A nanobody against a Streptomyces HicA family toxin

The target is a type II toxin-antitoxin system HicA family toxin from Streptomyces: MAGEVSRLLRELRRAGAHIERTPGGHWRVSHPQANRLVFLACTPSGSRWKANRITELRHAGIPVNET

The starting binder is a nanobody, numbered sequentially rather than by an antibody scheme: QVQLVESGGGPVEAGGSLRLSCAASGRTLDDYDVAWFRQAPGKEREFLSVLSSRFDDISIADSVKGRFTMSRDPAKITVYLQMNGLKPEDTAVYYCAARPQSPYYVSLRPKDYDDWGQGTQVTVSS

The site spans the target's strand residues Thr22, His26, Arg28 and Arg36 to Phe39, the neighbouring loops, and a helical patch around Arg53 and Glu56. From the binder's CDR2, Phe55 rests against target His26 and Phe39, while Asp57 and Ser59 engage target Arg28. In CDR3, the backbones of Tyr104, Val106 and Leu108 hydrogen-bond to those of target Phe39, Leu37 and Asn35, much like an added strand.

All structures and outcomes here are computed predictions, not experimental findings. Each round changes the binder and compares the result with the incumbent, the best design so far.

The first round, Phe55His + Ser59Trp + Tyr105Trp + Leu108His, is predicted to bind more loosely than the starting design. The variant cannot be placed reliably on the target, so its contacts are unknown. Ser59 loses the hydroxyl that bonded to target Arg28, Tyr105 grows bulkier beside target Arg36 and Val38, and hydrophobic side chains at 55 and 108 turn polar. Any of these could contribute.

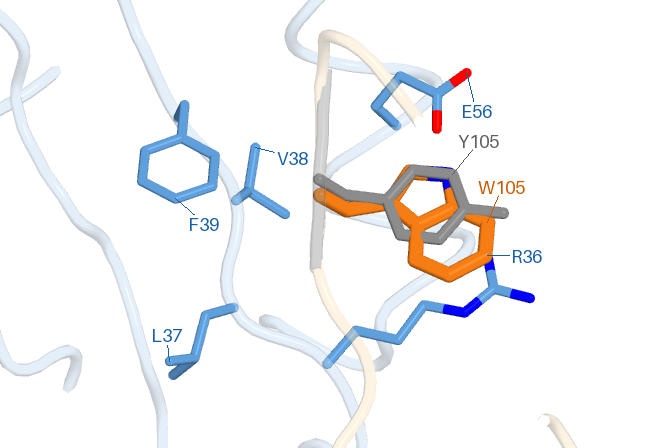
Tyr105Trp near target Arg36, Val38 and Glu56, with the old side chain gray, the new one orange and target residues blue. Here and below, any dashes link polar atoms that lie close in one sampled model; some don't hold up in repeat predictions, and the text doesn't count them.

Asp56Ser is estimated to leave binding about the same. Both side chains only graze the target's Pro23 and Gly24, so the negative charge at this CDR2 position appears to do little.

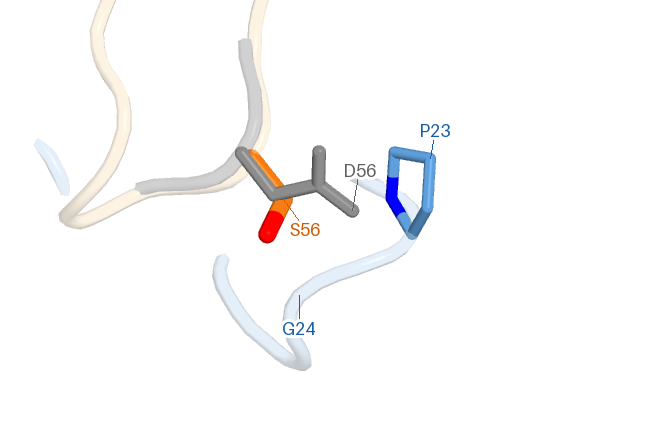
Asp56Ser beside target Pro23 and Gly24.

With Ser59Asn in place, predicted binding is comparable to the incumbent's. The serine's hydrogen bond to target Arg28 gives way to the asparagine's contact with Arg28 and Leu37. Either the bond is worth little or the new contact compensates.

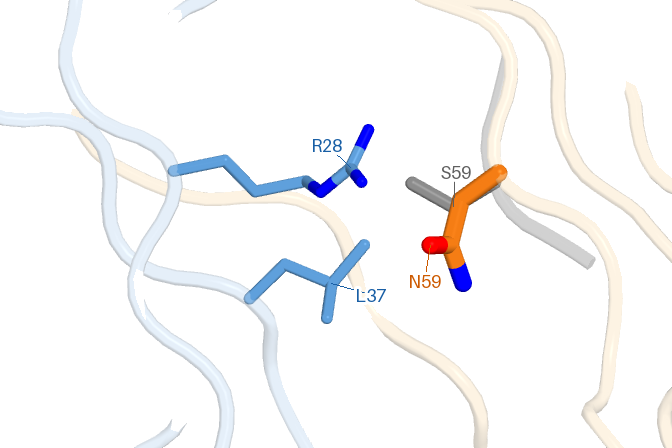
Ser59Asn with target Arg28 and Leu37.

Phe55Tyr would seem to leave computed affinity where it was. The ring still lies against target His26 and Phe39, evidently with room for a hydroxyl. Elsewhere, binder Lys65 gains a salt bridge to target Glu20 and binder Val106 meets target Leu37, without evident net benefit.

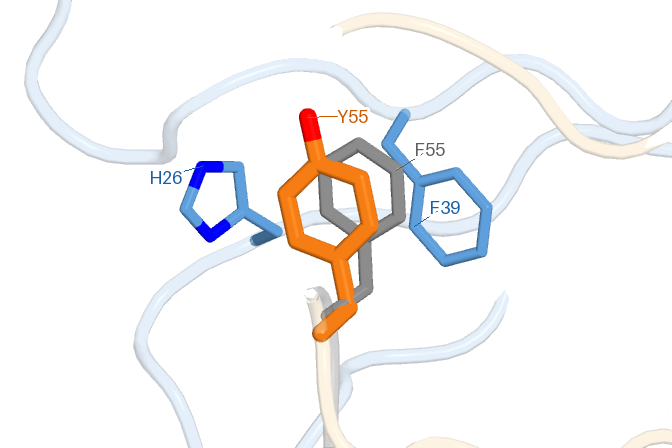
Phe55Tyr with target His26 and Phe39.

Relative to the incumbent, Phe55Thr + Ser59Ala + Val106Trp + Ser107Gln makes a far poorer predicted binder. No dependable pose emerges. Threonine removes the ring at 55, alanine cannot make the bond to target Arg28, and tryptophan may crowd target Phe39 where the compact Val106 sat. Ser107 only skirted target Asn35 and Arg36. The separate costs are unknown.

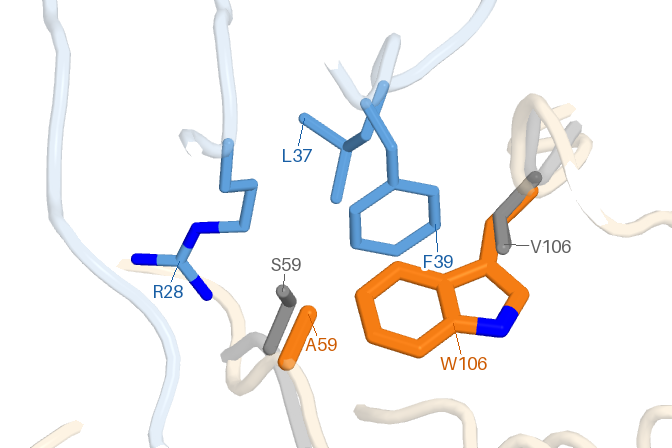
Val106Trp and Ser59Ala with target Arg28, Leu37 and Phe39.

Pro103Asn is predicted to be practically indistinguishable from the incumbent. Neither residue keeps steady contact with the target, and CDR3 apparently does not need proline's rigidity here.

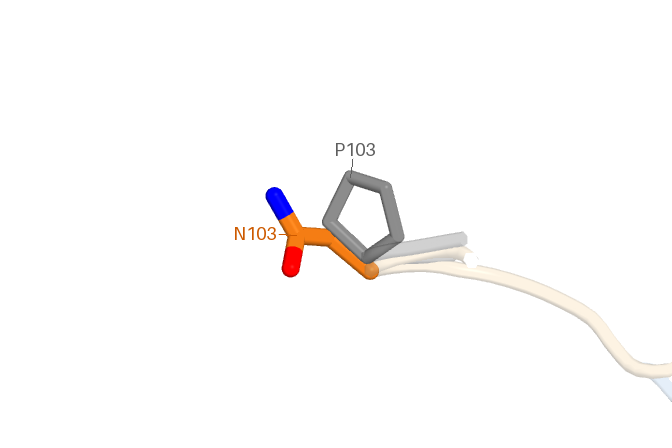
Pro103Asn, with no target residue close enough to be drawn.

Phe55Tyr + Tyr104Ser + Tyr105Ser + Leu108Tyr is estimated to diminish binding greatly. Its placement is uncertain. Since Phe55Tyr is tolerated alone, suspicion falls on CDR3. Serines cannot cover the surface that Tyr104 met on target Arg53 and Glu56, or Tyr105 on Arg36 and Val38, and a ring at 108 may fit poorly along target Asn35 to Leu37.

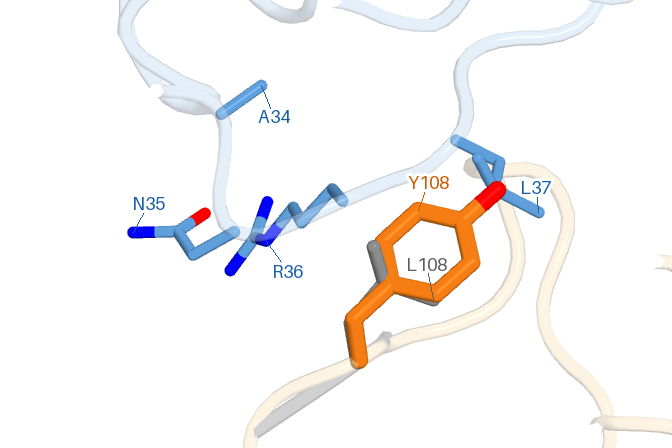
Leu108Tyr near target Asn35, Arg36 and Leu37, with the variant laid onto the earlier design's pose.

With Arg54Pro + Phe55Tyr + Tyr104Ser + Arg109Gly, the binder is expected to hold the target far less well. Again the geometry is unresolved. Tyr104 loses the ring that reached the target's helix. Arg54 has no steady target contact, but proline could distort CDR2, while glycine could loosen CDR3 where Arg109 met target Asn35.

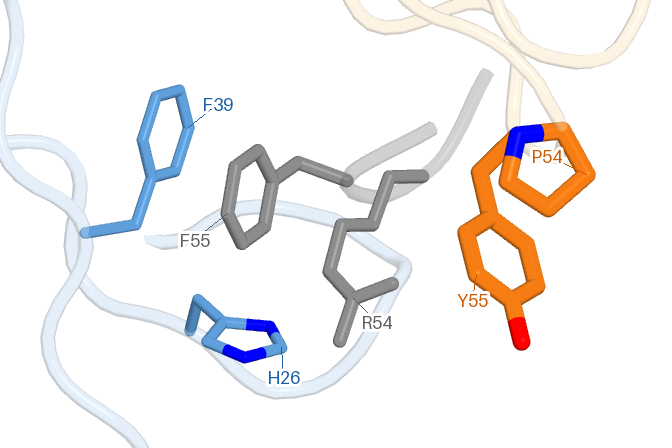
Phe55Tyr and Arg54Pro near target His26 and Phe39, with the variant laid onto the earlier design's pose.

Phe55Leu + Pro103Ile + Tyr104Leu + Leu108Ala leaves predicted affinity much lower. There is no trustworthy complex to inspect. The rings at 55 and 104 become aliphatic, and alanine shortens the side chain that lay along target Asn35 to Leu37, while 103 had no steady contact to lose. Keeping these positions hydrophobic does not appear sufficient.

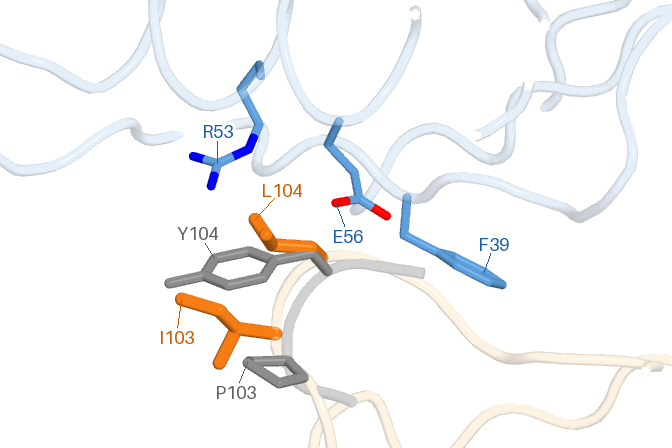
Tyr104Leu and Pro103Ile with target Phe39, Arg53 and Glu56.

Asp56Phe gives a binder modelled as roughly equivalent to the incumbent. The ring settles against target Gly24, which the aspartate only brushed. Acidic, small polar and aromatic residues all fare alike here, suggesting a peripheral position. The starting design remains the incumbent.

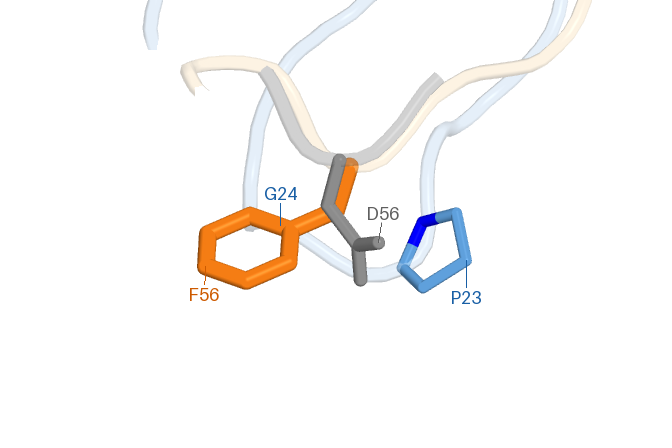
Asp56Phe beside target Pro23 and Gly24.

Asp56Ser + Ser59Asn + Tyr104His + Arg109Asn is predicted to bind more tightly and becomes the incumbent. His104 keeps the backbone bond to target Phe39 and the contact with Arg53 and Glu56, and adds a hydrogen bond to Arg53. Asn109 only brushes target Asn35, but removes a positive charge that sat near target Arg36. Ser56 stays peripheral and Asn59 rests on target Leu37. Those two changes were neutral singly, which points toward 104, 109 or the combination without isolating a cause. All four carry forward.

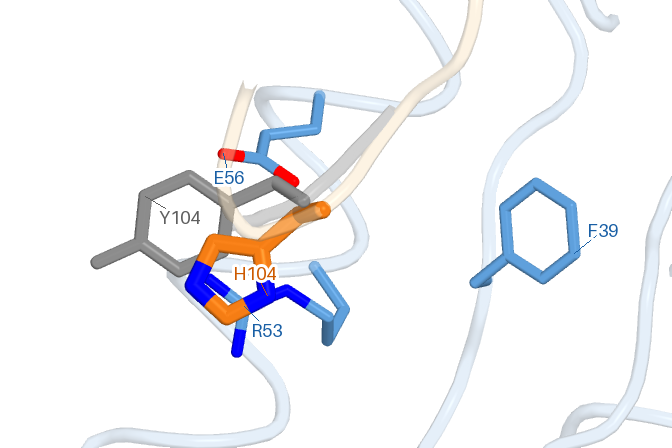
Tyr104His with target Phe39, Arg53 and Glu56.

Asn109Leu is estimated to make little difference to binding, so the asparagine stays. Leucine makes fuller contact with target Asn35, and binder Asn59 also meets target Arg28. Polar and nonpolar neutral residues thus seem to serve equally at 109.

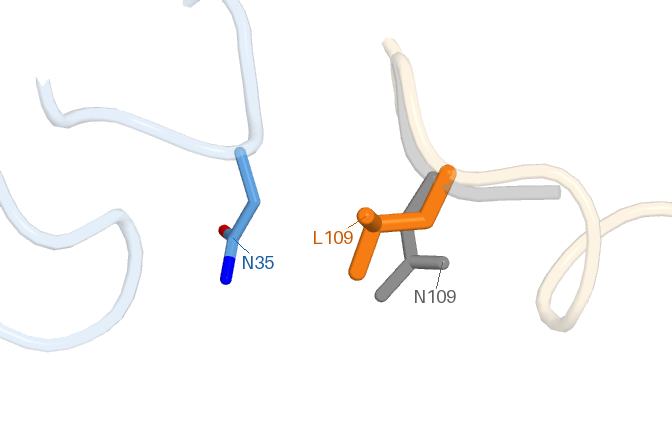
Asn109Leu beside target Asn35.

With Tyr105Gln in place, the binder is predicted to bind better, and this design becomes the incumbent. The tyrosine leaned on target Arg36. Glutamine instead hydrogen-bonds to Arg36 and to both the side chain and backbone of target Glu56. Its flexible amide can donate and accept, which plausibly suits a spot between opposite charges. Elsewhere, binder Asp112 gains a salt bridge to target Arg36 and binder Asn109 settles against target Asn35, although binder Arg99 now lies near the like-charged Arg36. The gain belongs to this one change, perhaps partly through those adjustments.

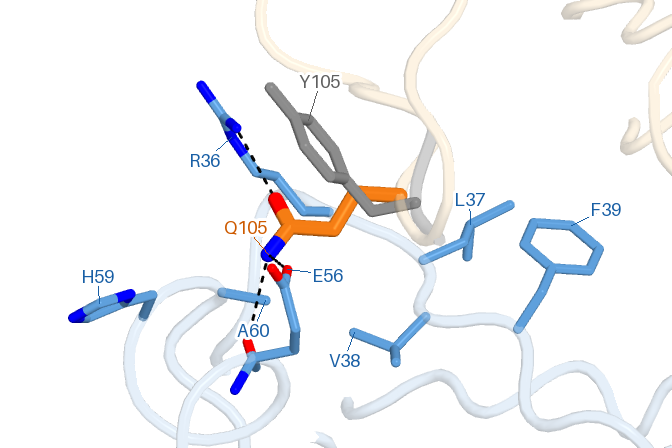
Tyr105Gln with target Arg36, Val38, Glu56, His59 and Ala60.

Asp57Trp leaves computed affinity far lower. The tryptophan contacts target Arg28, Leu37 and Phe39, but the aspartate's salt bridge to Arg28 is gone, and binder Asn59 and Val106 both lose touch with Leu37. The likely lesson is that hydrophobic bulk cannot replace this charge pair and may displace its neighbours.

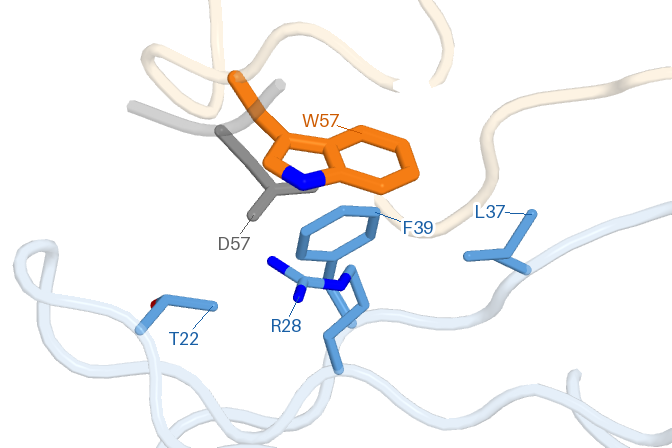
Asp57Trp with target Thr22, Arg28, Leu37 and Phe39.

Relative to the incumbent, Asn59Leu makes an about equal predicted binder and is not retained. Both side chains rest on target Leu37. They are similar in size, and greater hydrophobicity brings no evident reward.

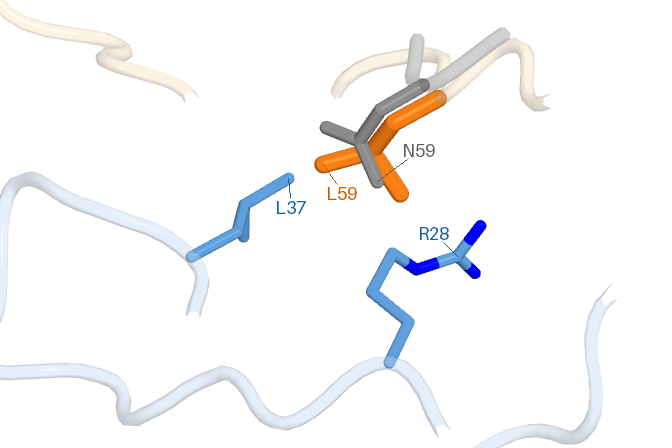
Asn59Leu with target Arg28 and Leu37.

Phe55His is predicted to bind far more loosely than the incumbent. The variant has no reliable placement, but this time only one residue differs. Phenylalanine and tyrosine both fit against target His26 and Phe39, so the smaller, more polar imidazole probably supplies too little nonpolar surface. The same change may have contributed to the first round's loss.

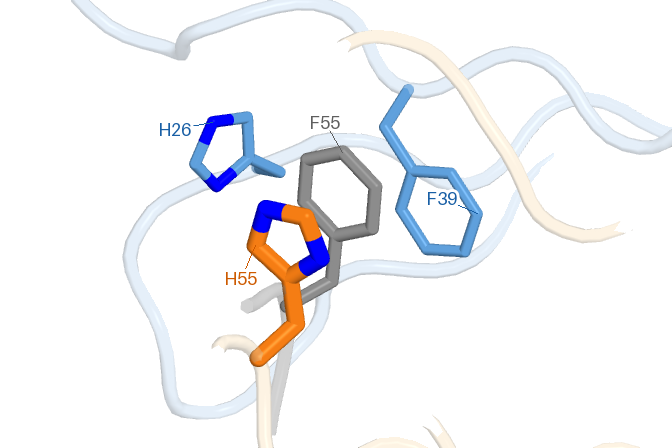
Phe55His near target His26 and Phe39, with the variant laid onto the earlier design's pose.

Ile58Glu + Asn59Asp + Asn109Lys + Asp112Arg is estimated to weaken binding greatly. The complex cannot be modelled with assurance. Asp112Arg reverses the charge that paired with target Arg36, and Lys109 returns a positive charge to that neighbourhood. Asp59 puts a charge where asparagine met target Leu37, and Glu58 replaces a residue that only grazed target Arg28. Repulsion near Arg36 is a reasonable, unisolated explanation.

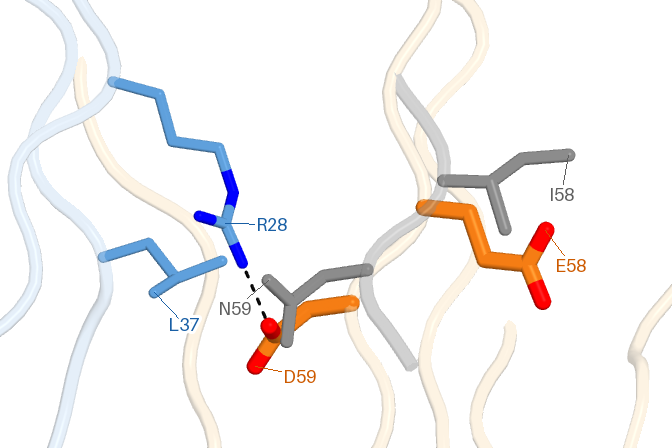
Asn59Asp and Ile58Glu with target Arg28 and Leu37.

The best design overall carries Asp56Ser + Ser59Asn + Tyr104His + Tyr105Gln + Arg109Asn. It is predicted to bind far better than the starting nanobody, with a confidently modelled interface.

Its sequence is: QVQLVESGGGPVEAGGSLRLSCAASGRTLDDYDVAWFRQAPGKEREFLSVLSSRFSDINIADSVKGRFTMSRDPAKITVYLQMNGLKPEDTAVYYCAARPQSPHQVSLNPKDYDDWGQGTQVTVSS

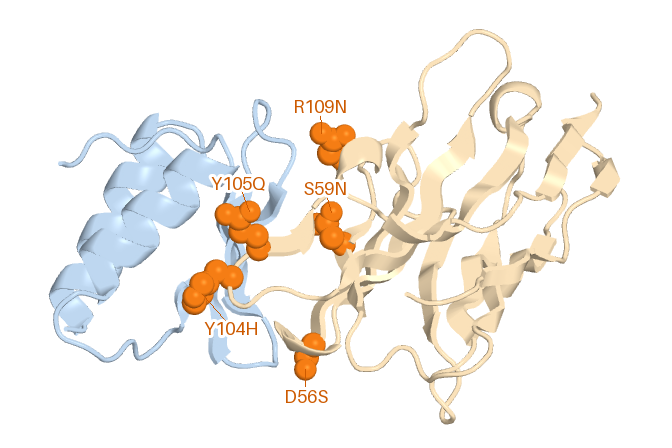
The whole final complex, with the target pale blue, the binder pale orange and side chains that differ from the start as orange spheres.

For this target, the predictions favor a CDR3 whose backbone at 104, 106 and 108 pairs with target Phe39, Leu37 and Asn35, with side chains that answer the nearby charges. Glutamine at 105 links target Arg36 and Glu56, and aspartate at 112 pairs with Arg36. Histidine at 104, bonded to target Arg53, and a neutral residue at 109 belong to the favored combination, though neither is credited alone. Val106 and Leu108 supply nonpolar contact with target Leu37 and are best kept, with the caveat that they were replaced only alongside other changes.

In CDR2, the predictions favor phenylalanine or tyrosine at 55, against target His26 and Phe39, and aspartate at 57, paired with target Arg28. Binder positions 56 and 103 accept the single changes tried, and 59 accepts serine, asparagine or leucine. The clearest things to avoid are histidine at 55 and tryptophan at 57. Less certainly, the predictions also disfavor serine or leucine at 104 and added positive charge near target Arg36.